# Mutations in a minibinder against 4-carboxymuconolactone decarboxylase

Target, 4-carboxymuconolactone decarboxylase: MTEDERYAAGLEVRRAVLGDKHVNRSLDNRTALTDEFQNLITRYAWGEIWTRPGLPRHTRSLLTIAMMVSLNRSEELALHLRAAKNNGVTRDEIKEVLMQTAIYAGVPAANSAFHLAQKVFDEMDADTGA

Starting binder: SEKEYEKAFKKAEKVVEALEKGKKLSEVPVPYISYKELKKNYGLTEKDYDKLSDLELRFIQYLIKKGRKEKAKEMIRKVKSR

The two are predicted to dock like this:
């Protein structure tokens, strides 16, 4: 896989997972400081890892949520909670992941994650009228 | 409503797929078009942009890439009116 092919595949997966509006805003917000870092993210986080056949996007989404809880990354957690449906992850599956993190990442982190998940789900329901 | 809009875009997507044999719109590489360009050349305000679904945005960008700029402008006018 060439670097250009990795970038193209990465951008496609990034859009499929996070949505075109989110990706376009990230691209719009590039500066001289951040541009090469954004290329690295697109090429290697998305083009190299998320495209690997060893785990489906569904499983990778669950793992990413668990890691964002464990690392206390609330902004990235909210992003991936919103993106989860694009990867075929259900809200019941998200609940199971957050329950798991109560044991292995700690009850306070899981409690915060449940609060954030409820907020994100409420926002998504308001956006779709569902 | 937004659901009625998405239904219309899905029908247009099927037409495009027939023309491009074997590809879905979600699988077609679409050049990034900056918000500044969409605002300047197509009159898409931030409020309009926030109303778009991801599929609608992709379809508009696809139309622009394929030179169907008047169809893209028509779609944007419909977004402005809802």
């Amino acid at each position: 896989m060439t670097e250009d092919e990795r970038y193209a595949a990465g951008l496609e997966v990034r859009r499929a997972v996070l949505g075109d509006k989110h990706v376009n805003r990230s691209l719009d917000n590039r500066t001289a400081l951040t541009d090469e870092f954004q290329n690295l993210i697109t090429r290697y986080a998305w083009g190299e890892i998320w495209t690997r056949p060893g785990l489906p996007r569904h499983t990778r989404s669950l793992l990413t949520i668990a890691m964002m809880v464990s690392l206390n990354r609330s902004e990235e957690l909210a992003l991936h909670l919103r993106a989860a449906k694009n990867n075929g992850v259900t809200r019941d599956e998200i609940k199971e992941v957050l329950m798991q993190t109560a044991i292995y990442a700690g009850v306070p982190a899981a409690n915060s994650a449940f609060h954030l998940a409820q907020k994100v789900f409420d926002e998504m329901d308001a956006d779709t009228g569902a | 409503s937004e659901k009625e809009y998405e239904k219309a875009f899905k029908k247009a997507e099927k037409v495009v797929e027939a023309l491009e044999k074997g590809k879905k719109l979600s699988e077609v590489p679409v050049p990034y078009i900056s918000y500044k360009e969409l605002k300047k050349n197509y009159g898409l305000t931030e409020k309009d942009y926030d109303k778009l679904s991801d599929l609608e945005l992709r379809f508009i960008q696809y139309l622009i890439k394929k030179g169907r700029k008047e169809k893209a402008k028509e779609m944007i006018r419909k977004v402005k009116s809802r």

All structures, and all judgments of whether binding rose, fell or held, were computed rather than measured.

## Round 1: Glu2Gly, Leu52Ile, Asp54Glu, Arg58Ala

Predicted binding went down with Glu2Gly, Leu52Ile, Asp54Glu and Arg58Ala, so the starting binder remained the parent, the best design so far. In the parent, Asp54 of helix 4 hydrogen-bonded to the backbone of target Asp20 and Lys21, and Arg58 formed a salt bridge with target Asp20. The backbone of binder Leu52 bonded to target Lys21, while binder Glu2 made no steady contact. The variant could not be placed reliably on the target. Disturbing helix 4 was a plausible cause, although no mutation was isolated.

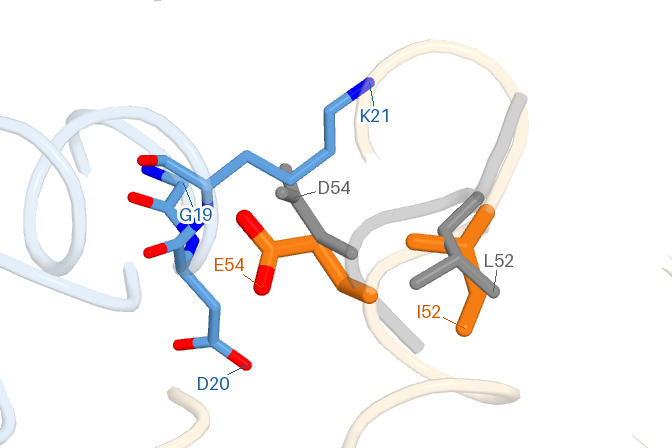
Asp54Glu and Leu52Ile are laid onto the parent's pose near target Gly19, Asp20 and Lys21, with old side chains gray, new ones orange and target residues blue. In every panel, a dashed line is a polar contact in that particular model; the description keeps to bonds found in a majority of the models.

## Round 2: Glu46Asp, Arg58Val

Glu46Asp with Arg58Val likely made a looser binder than the parent. Binder Glu46, in helix 3, had formed a salt bridge with target Arg25. Aspartate kept the charge with less reach, while valine at binder position 58 could not pair with target Asp20. Either change may explain why no dependable binding mode emerged.

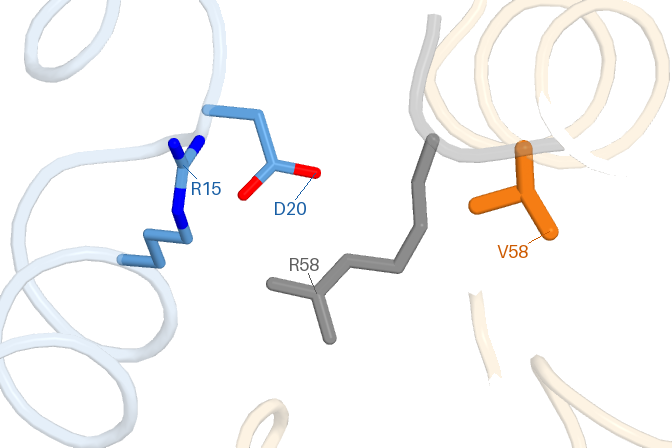
Arg58Val is laid onto the parent's pose beside target Arg15 and Asp20.

## Round 3: Ser34Pro, Gln61Met

Ser34Pro and Gln61Met left the predicted hold on the target much tighter, and both were carried forward. Binder loop position 34 only grazed target Asp28, before and after. In helix 4, Gln61 had hydrogen-bonded to target Asn24, whereas Met61 brushed target Arg15 and Asn24. Elsewhere, binder Pro29 came to rest against target Glu12, and binder Asp54 moved near the like charge of target Asp20.

These contacts hardly accounted for so large a gain. Proline may have stiffened the loop, or methionine may have helped it settle, but their effects were not separated.

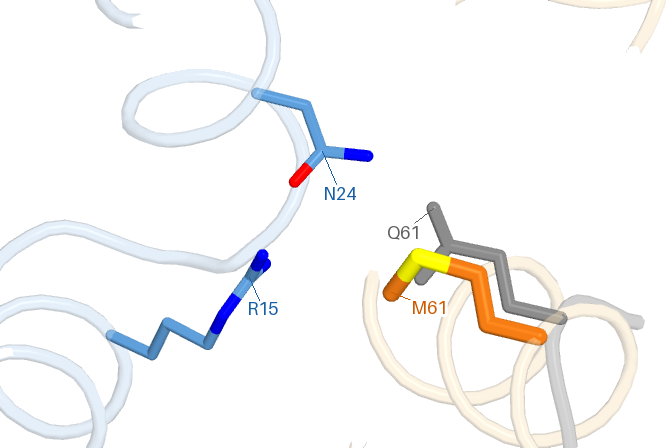
Gln61Met is shown with target Arg15 and Asn24.

## Round 4: Val30Pro, Tyr32Asp, Ile33Tyr, Arg58Leu

Val30Pro, Tyr32Asp, Ile33Tyr and Arg58Leu were together a large predicted loss for binding. In the parent's loop, Val30 and Ile33 touched the target lightly, but Tyr32 lay against target Asn24, Leu27 and Asp28 and hydrogen-bonded to Asp28. Aspartate removed that ring and would bring a negative charge toward an acidic partner. Leucine could not replace the salt bridges of binder Arg58, which by now reached target Glu12 as well as Asp20. The modelled complex was unreliable.

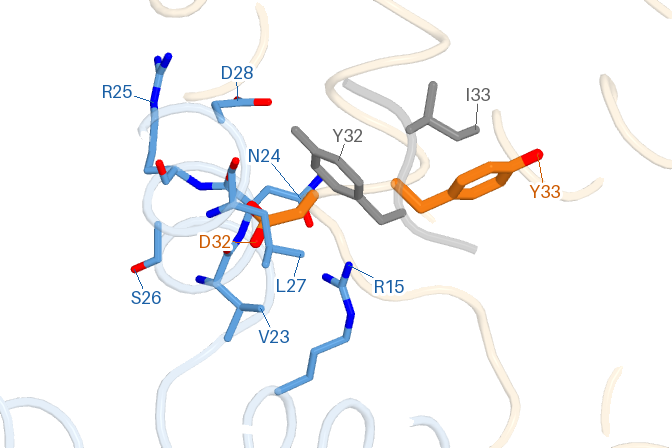
Tyr32Asp and Ile33Tyr are laid onto the parent's pose near target Arg15 and the stretch from Val23 to Asp28.

## Round 5: Glu27Pro, Pro29Ser, Val30Ile, Tyr49Asp

With Glu27Pro, Pro29Ser, Val30Ile and Tyr49Asp, predicted binding went down sharply, and the variant's position was uncertain. Binder Glu27 had no steady contact and Val30 only a faint one, but Pro29 had packed against target Glu12, and Tyr49 of helix 3 against target Arg25. Aspartate complemented arginine in charge but offered little packing surface. Losing the ring, reshaping the loop, or both may have been responsible.

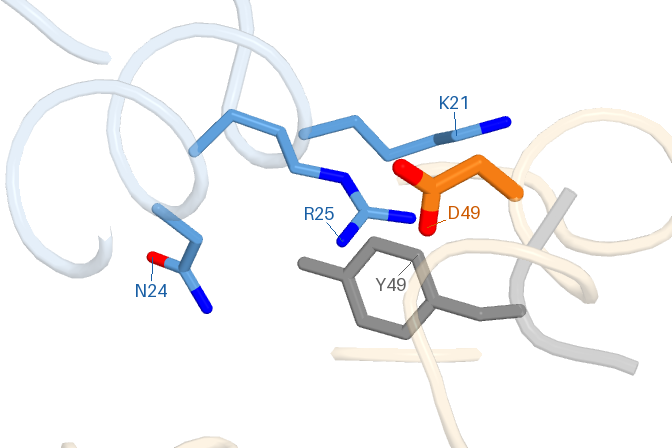
Tyr49Asp is laid onto the parent's pose near target Lys21, Asn24 and Arg25.

## Round 6: Val15Ile, Tyr35Phe, Tyr49Phe, Ser53Glu

Val15Ile, Tyr35Phe, Tyr49Phe and Ser53Glu likely made a tighter binder, which became the parent. Binder Phe49 packed against target Lys21 and Arg25, where tyrosine had engaged only Arg25. An aromatic ring suits the long hydrocarbon stems of these basic side chains.

Binder Phe35, in helix 2, kept the backbone hydrogen bond to target Asp28. Binder position 53 still only skimmed target Lys21, and position 15 in helix 1 still had no steady contact. The like-charge approach of binder Asp54 to target Asp20 also disappeared. Broader packing and less repulsion were both possible contributors.

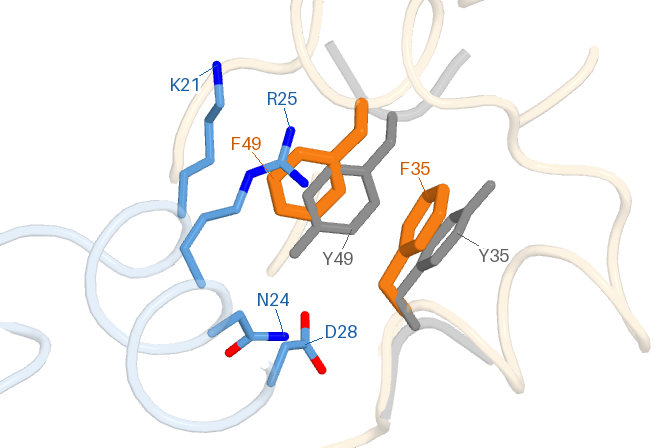
Tyr49Phe and Tyr35Phe are shown with target Lys21, Asn24, Arg25 and Asp28.

## Round 7: Pro29Thr, Ile33Val, Pro34Thr, Glu46Tyr

Pro29Thr, Ile33Val, Pro34Thr and Glu46Tyr left the computed hold much looser, with no trustworthy placement. In the parent, Pro29 packed against target Glu12, the Ile33 backbone bonded to target Asn24, and Pro34 grazed target Asp28. Replacing both prolines may have made this loop too flexible. Tyrosine at binder position 46 also removed the charge that had paired with target Arg25.

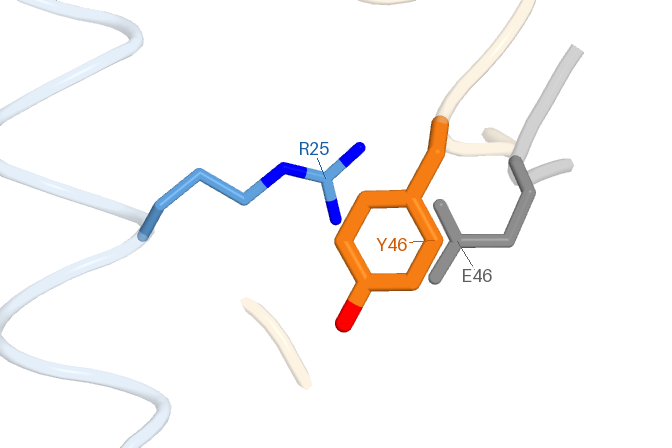
Glu46Tyr is laid onto the parent's pose beside target Arg25.

## Round 8: Pro29Leu, Phe49Ile, Leu57Trp, Arg58Glu

Pro29Leu, Phe49Ile, Leu57Trp and Arg58Glu amounted to a large loss for predicted binding, and no credible complex was obtained. Binder Leu57 had fitted against target Asp20, Lys21 and Asn24, where tryptophan may have been too bulky. Glutamate at binder position 58 would repel its former partners, target Glu12 and Asp20. The packing rings of binder Pro29 and Phe49 were also removed, so the loss could not be apportioned.

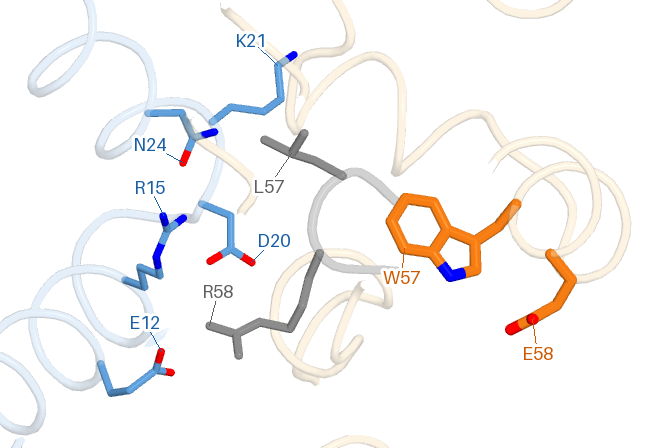
Arg58Glu and Leu57Trp are laid onto the parent's pose near target Glu12, Arg15, Asp20, Lys21 and Asn24.

## Round 9: Val30Arg

For Val30Arg alone, predicted binding dropped steeply. The backbone of binder Val30 had hydrogen-bonded to target Glu12, but the variant had no well-defined binding mode. Although arginine could in principle pair with that glutamate, its bulk or its charge near target Arg15 may have unsettled the loop.

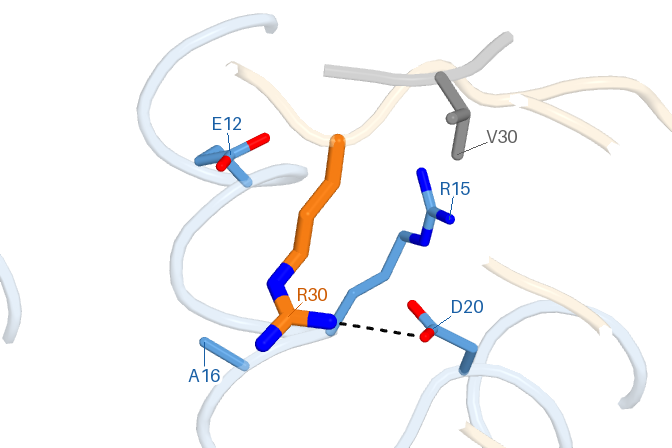
Val30Arg is shown with target Glu12, Arg15, Ala16 and Asp20.

## Round 10: Phe35Leu

Phe35Leu likely made the binder neither tighter nor looser, and the parent was retained. Leucine preserved the hydrogen bond to target Asp28. Because the bond came from the binder's backbone, the aromatic ring appeared dispensable.

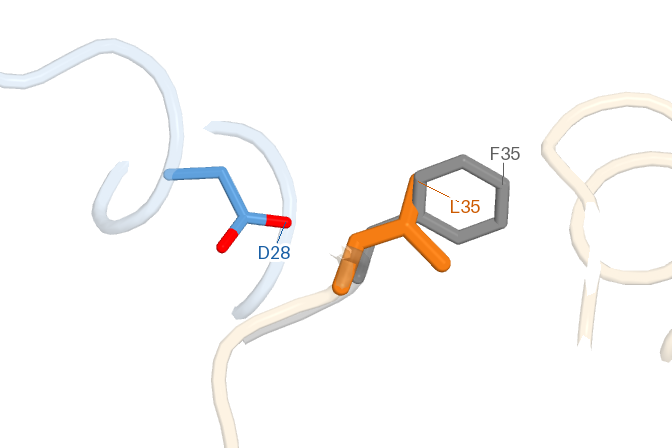
Phe35Leu is shown with target Asp28.

## Round 11: Pro29Leu, Tyr32Val, Glu46Lys, Leu52Ala

Pro29Leu, Tyr32Val, Glu46Lys and Leu52Ala left the modelled hold far looser and the binder's position unresolved. Valine lacked the reach and hydroxyl of binder Tyr32, which had spanned target Asn24, Leu27 and Asp28. Lysine at binder position 46 would face target Arg25 with a like charge. Binder Pro29 had packed against target Glu12, and the Leu52 backbone had bonded to target Lys21. Any of these changes could have contributed.

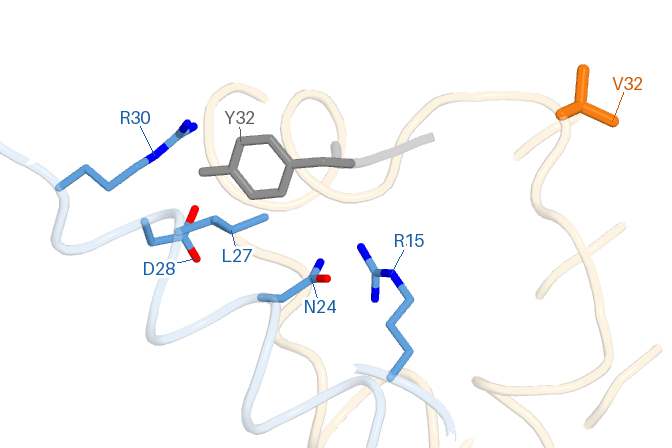
Tyr32Val is laid onto the parent's pose near target Arg15, Asn24, Leu27, Asp28 and Arg30.

## Round 12: Asp54Gln

Asp54Gln was a large predicted loss for binding. Binder Asp54 had nestled against target Gly19 and Asp20 while bonding to the backbone of Asp20 and Lys21. A short carboxylate is well suited to accepting hydrogen bonds from backbone amides. Glutamine, longer and neutral, apparently could not substitute, and the variant did not dock convincingly.

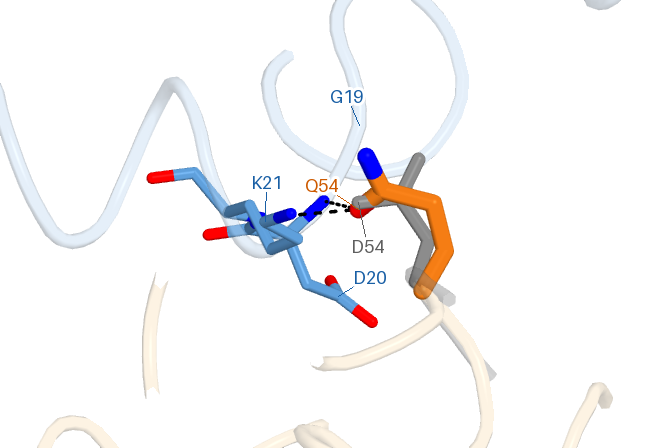
Asp54Gln is shown with target Gly19, Asp20 and Lys21.

## Round 13: Val30Asn, Glu53Tyr, Leu57Asn, Arg58His

Predicted binding went far down with Val30Asn, Glu53Tyr, Leu57Asn and Arg58His, and no reliable placement was found. Histidine, short and mostly uncharged, was unlikely to sustain the salt bridges of binder Arg58 to target Glu12 and Asp20. Asparagine replaced the nonpolar surface of binder Leu57 and also that of Val30, whose backbone had bonded to target Glu12. Binder Glu53 had made only glancing contact. The individual effects remained unknown.

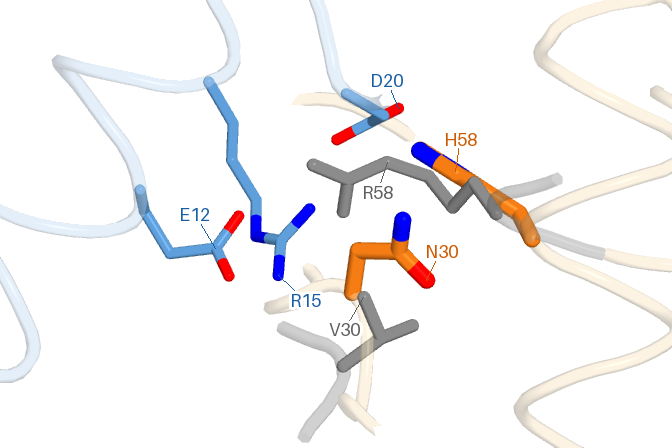
Arg58His and Val30Asn are laid onto the parent's pose near target Glu12, Arg15 and Asp20.

## Round 14: Asp54Gly

Asp54Gly likely made a much looser binder, whose position could not be established. Glycine left no side chain to bond to the backbone of target Asp20 and Lys21, and may have weakened helix 4. Excess bulk was therefore not the only way to lose this contact.

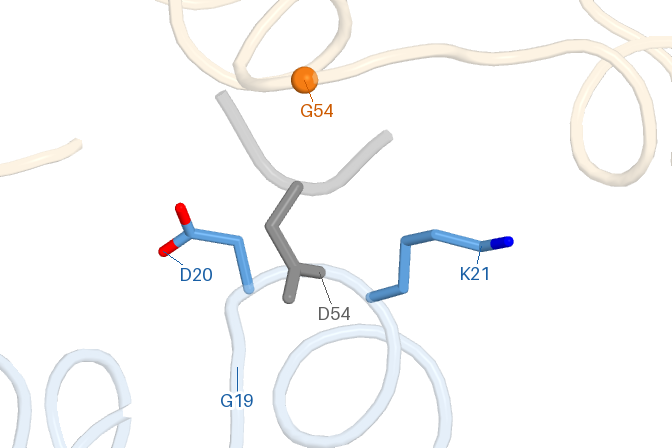
Asp54Gly is shown with target Gly19, Asp20 and Lys21.

## Round 15: Glu74Val

Glu74Val left the predicted hold tighter and was carried into the parent. Neither residue at this position in the binder's helix 5 made steady contact with the target. The contacts did not explain the gain, though an indirect effect on the binder's fold or net charge was possible.

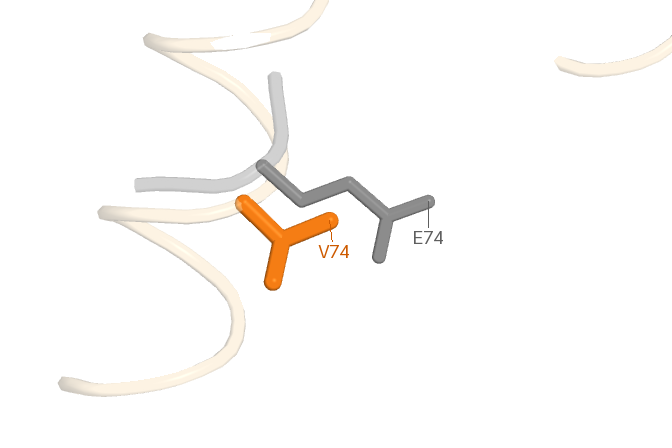
Glu74Val is shown, with no target residue close enough to be drawn.

## Round 16: Phe35Tyr, Asp54Arg

Phe35Tyr with Asp54Arg was a major loss for computed binding and gave no dependable complex. Tyrosine had supported the backbone bond to target Asp28 in earlier designs, making Asp54Arg the likelier cause. Arginine could not accept hydrogen bonds from the target backbone as aspartate presumably had, and would put a positive charge near target Lys21.

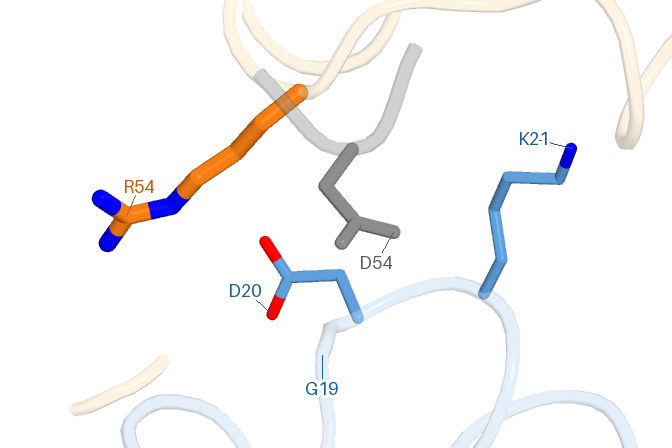
Asp54Arg is laid onto the parent's pose near target Gly19, Asp20 and Lys21.

## Round 17: Asp54Glu

With Asp54Glu alone, predicted binding fell sharply. Glutamate kept the hydrogen bonds to the backbone of target Asp20 and Lys21, but packed against Gly19 and Lys21 rather than Gly19 and Asp20, and brought its charge close to that of Asp20. Binder Ile33 lost its backbone bond to target Asn24, and binder Leu57 lost its packing there. The extra methylene appeared to shift the interface, suggesting that length mattered as well as charge.

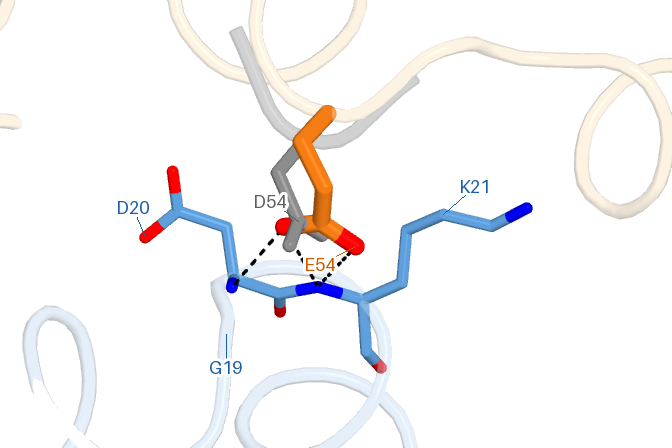
Asp54Glu is shown with target Gly19, Asp20 and Lys21.

## Round 18: Arg58Gln

Arg58Gln likely made the binder far looser than the parent, and its placement was uncertain. Binder Arg58 had packed against target Asp20 and formed salt bridges with Glu12 and Asp20, despite lying near target Arg15. Neutral glutamine would remove both attraction and repulsion, so the result suggested that the attraction dominated.

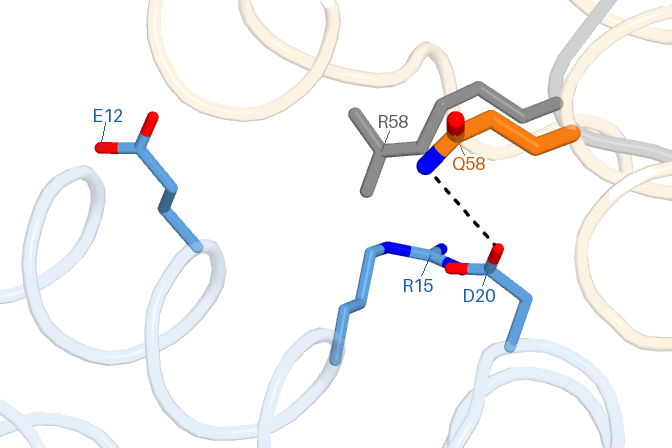
Arg58Gln is shown with target Glu12, Arg15 and Asp20.

## Final design and target preferences

The best design came from round 15 and carried Val15Ile, Ser34Pro, Tyr35Phe, Tyr49Phe, Ser53Glu, Gln61Met and Glu74Val. It was predicted to bind far better than the starting binder, with a confidently modelled interface.

Final binder: SEKEYEKAFKKAEKIVEALEKGKKLSEVPVPYIPFKELKKNYGLTEKDFDKLEDLELRFIMYLIKKGRKEKAKVMIRKVKSR

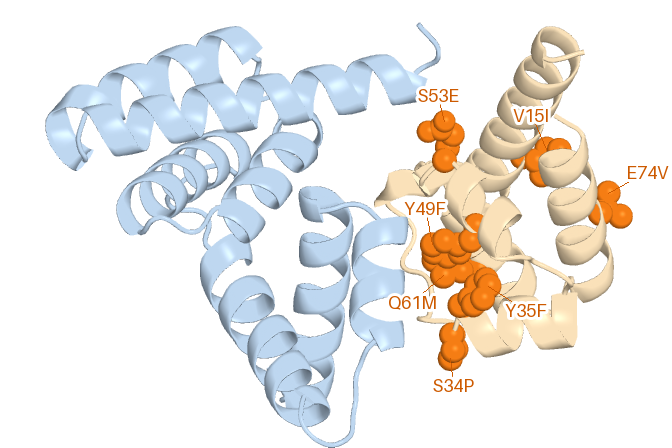
The whole final complex is shown with the target pale blue, the binder pale orange and side chains that differ from the start as orange spheres.

The predictions most clearly favored aspartate at binder position 54, against the backbone of target Asp20 and Lys21, and arginine at 58, between target Glu12 and Asp20. They also favored valine over arginine at binder position 30.

The final model further supported Pro29 against target Glu12, Tyr32 across target Asn24, Leu27 and Asp28, Phe49 on target Lys21 and Arg25, and a medium-sized nonpolar Leu57 against target Asp20, Lys21 and Asn24. These binder positions were changed only in groups, so their individual importance was less certain. Binder Asp50, never mutated, supplied an acidic partner for target Arg25. Binder positions 30, 33, 35, 49, 50 and 52 made backbone hydrogen bonds, and 35 accepted leucine as well as phenylalanine.

The predictions argued against lengthening, removing or reversing the acidic side chain at binder position 54, neutralizing position 58 and, more tentatively, stripping the binder's loop and helix 3 of their packing rings.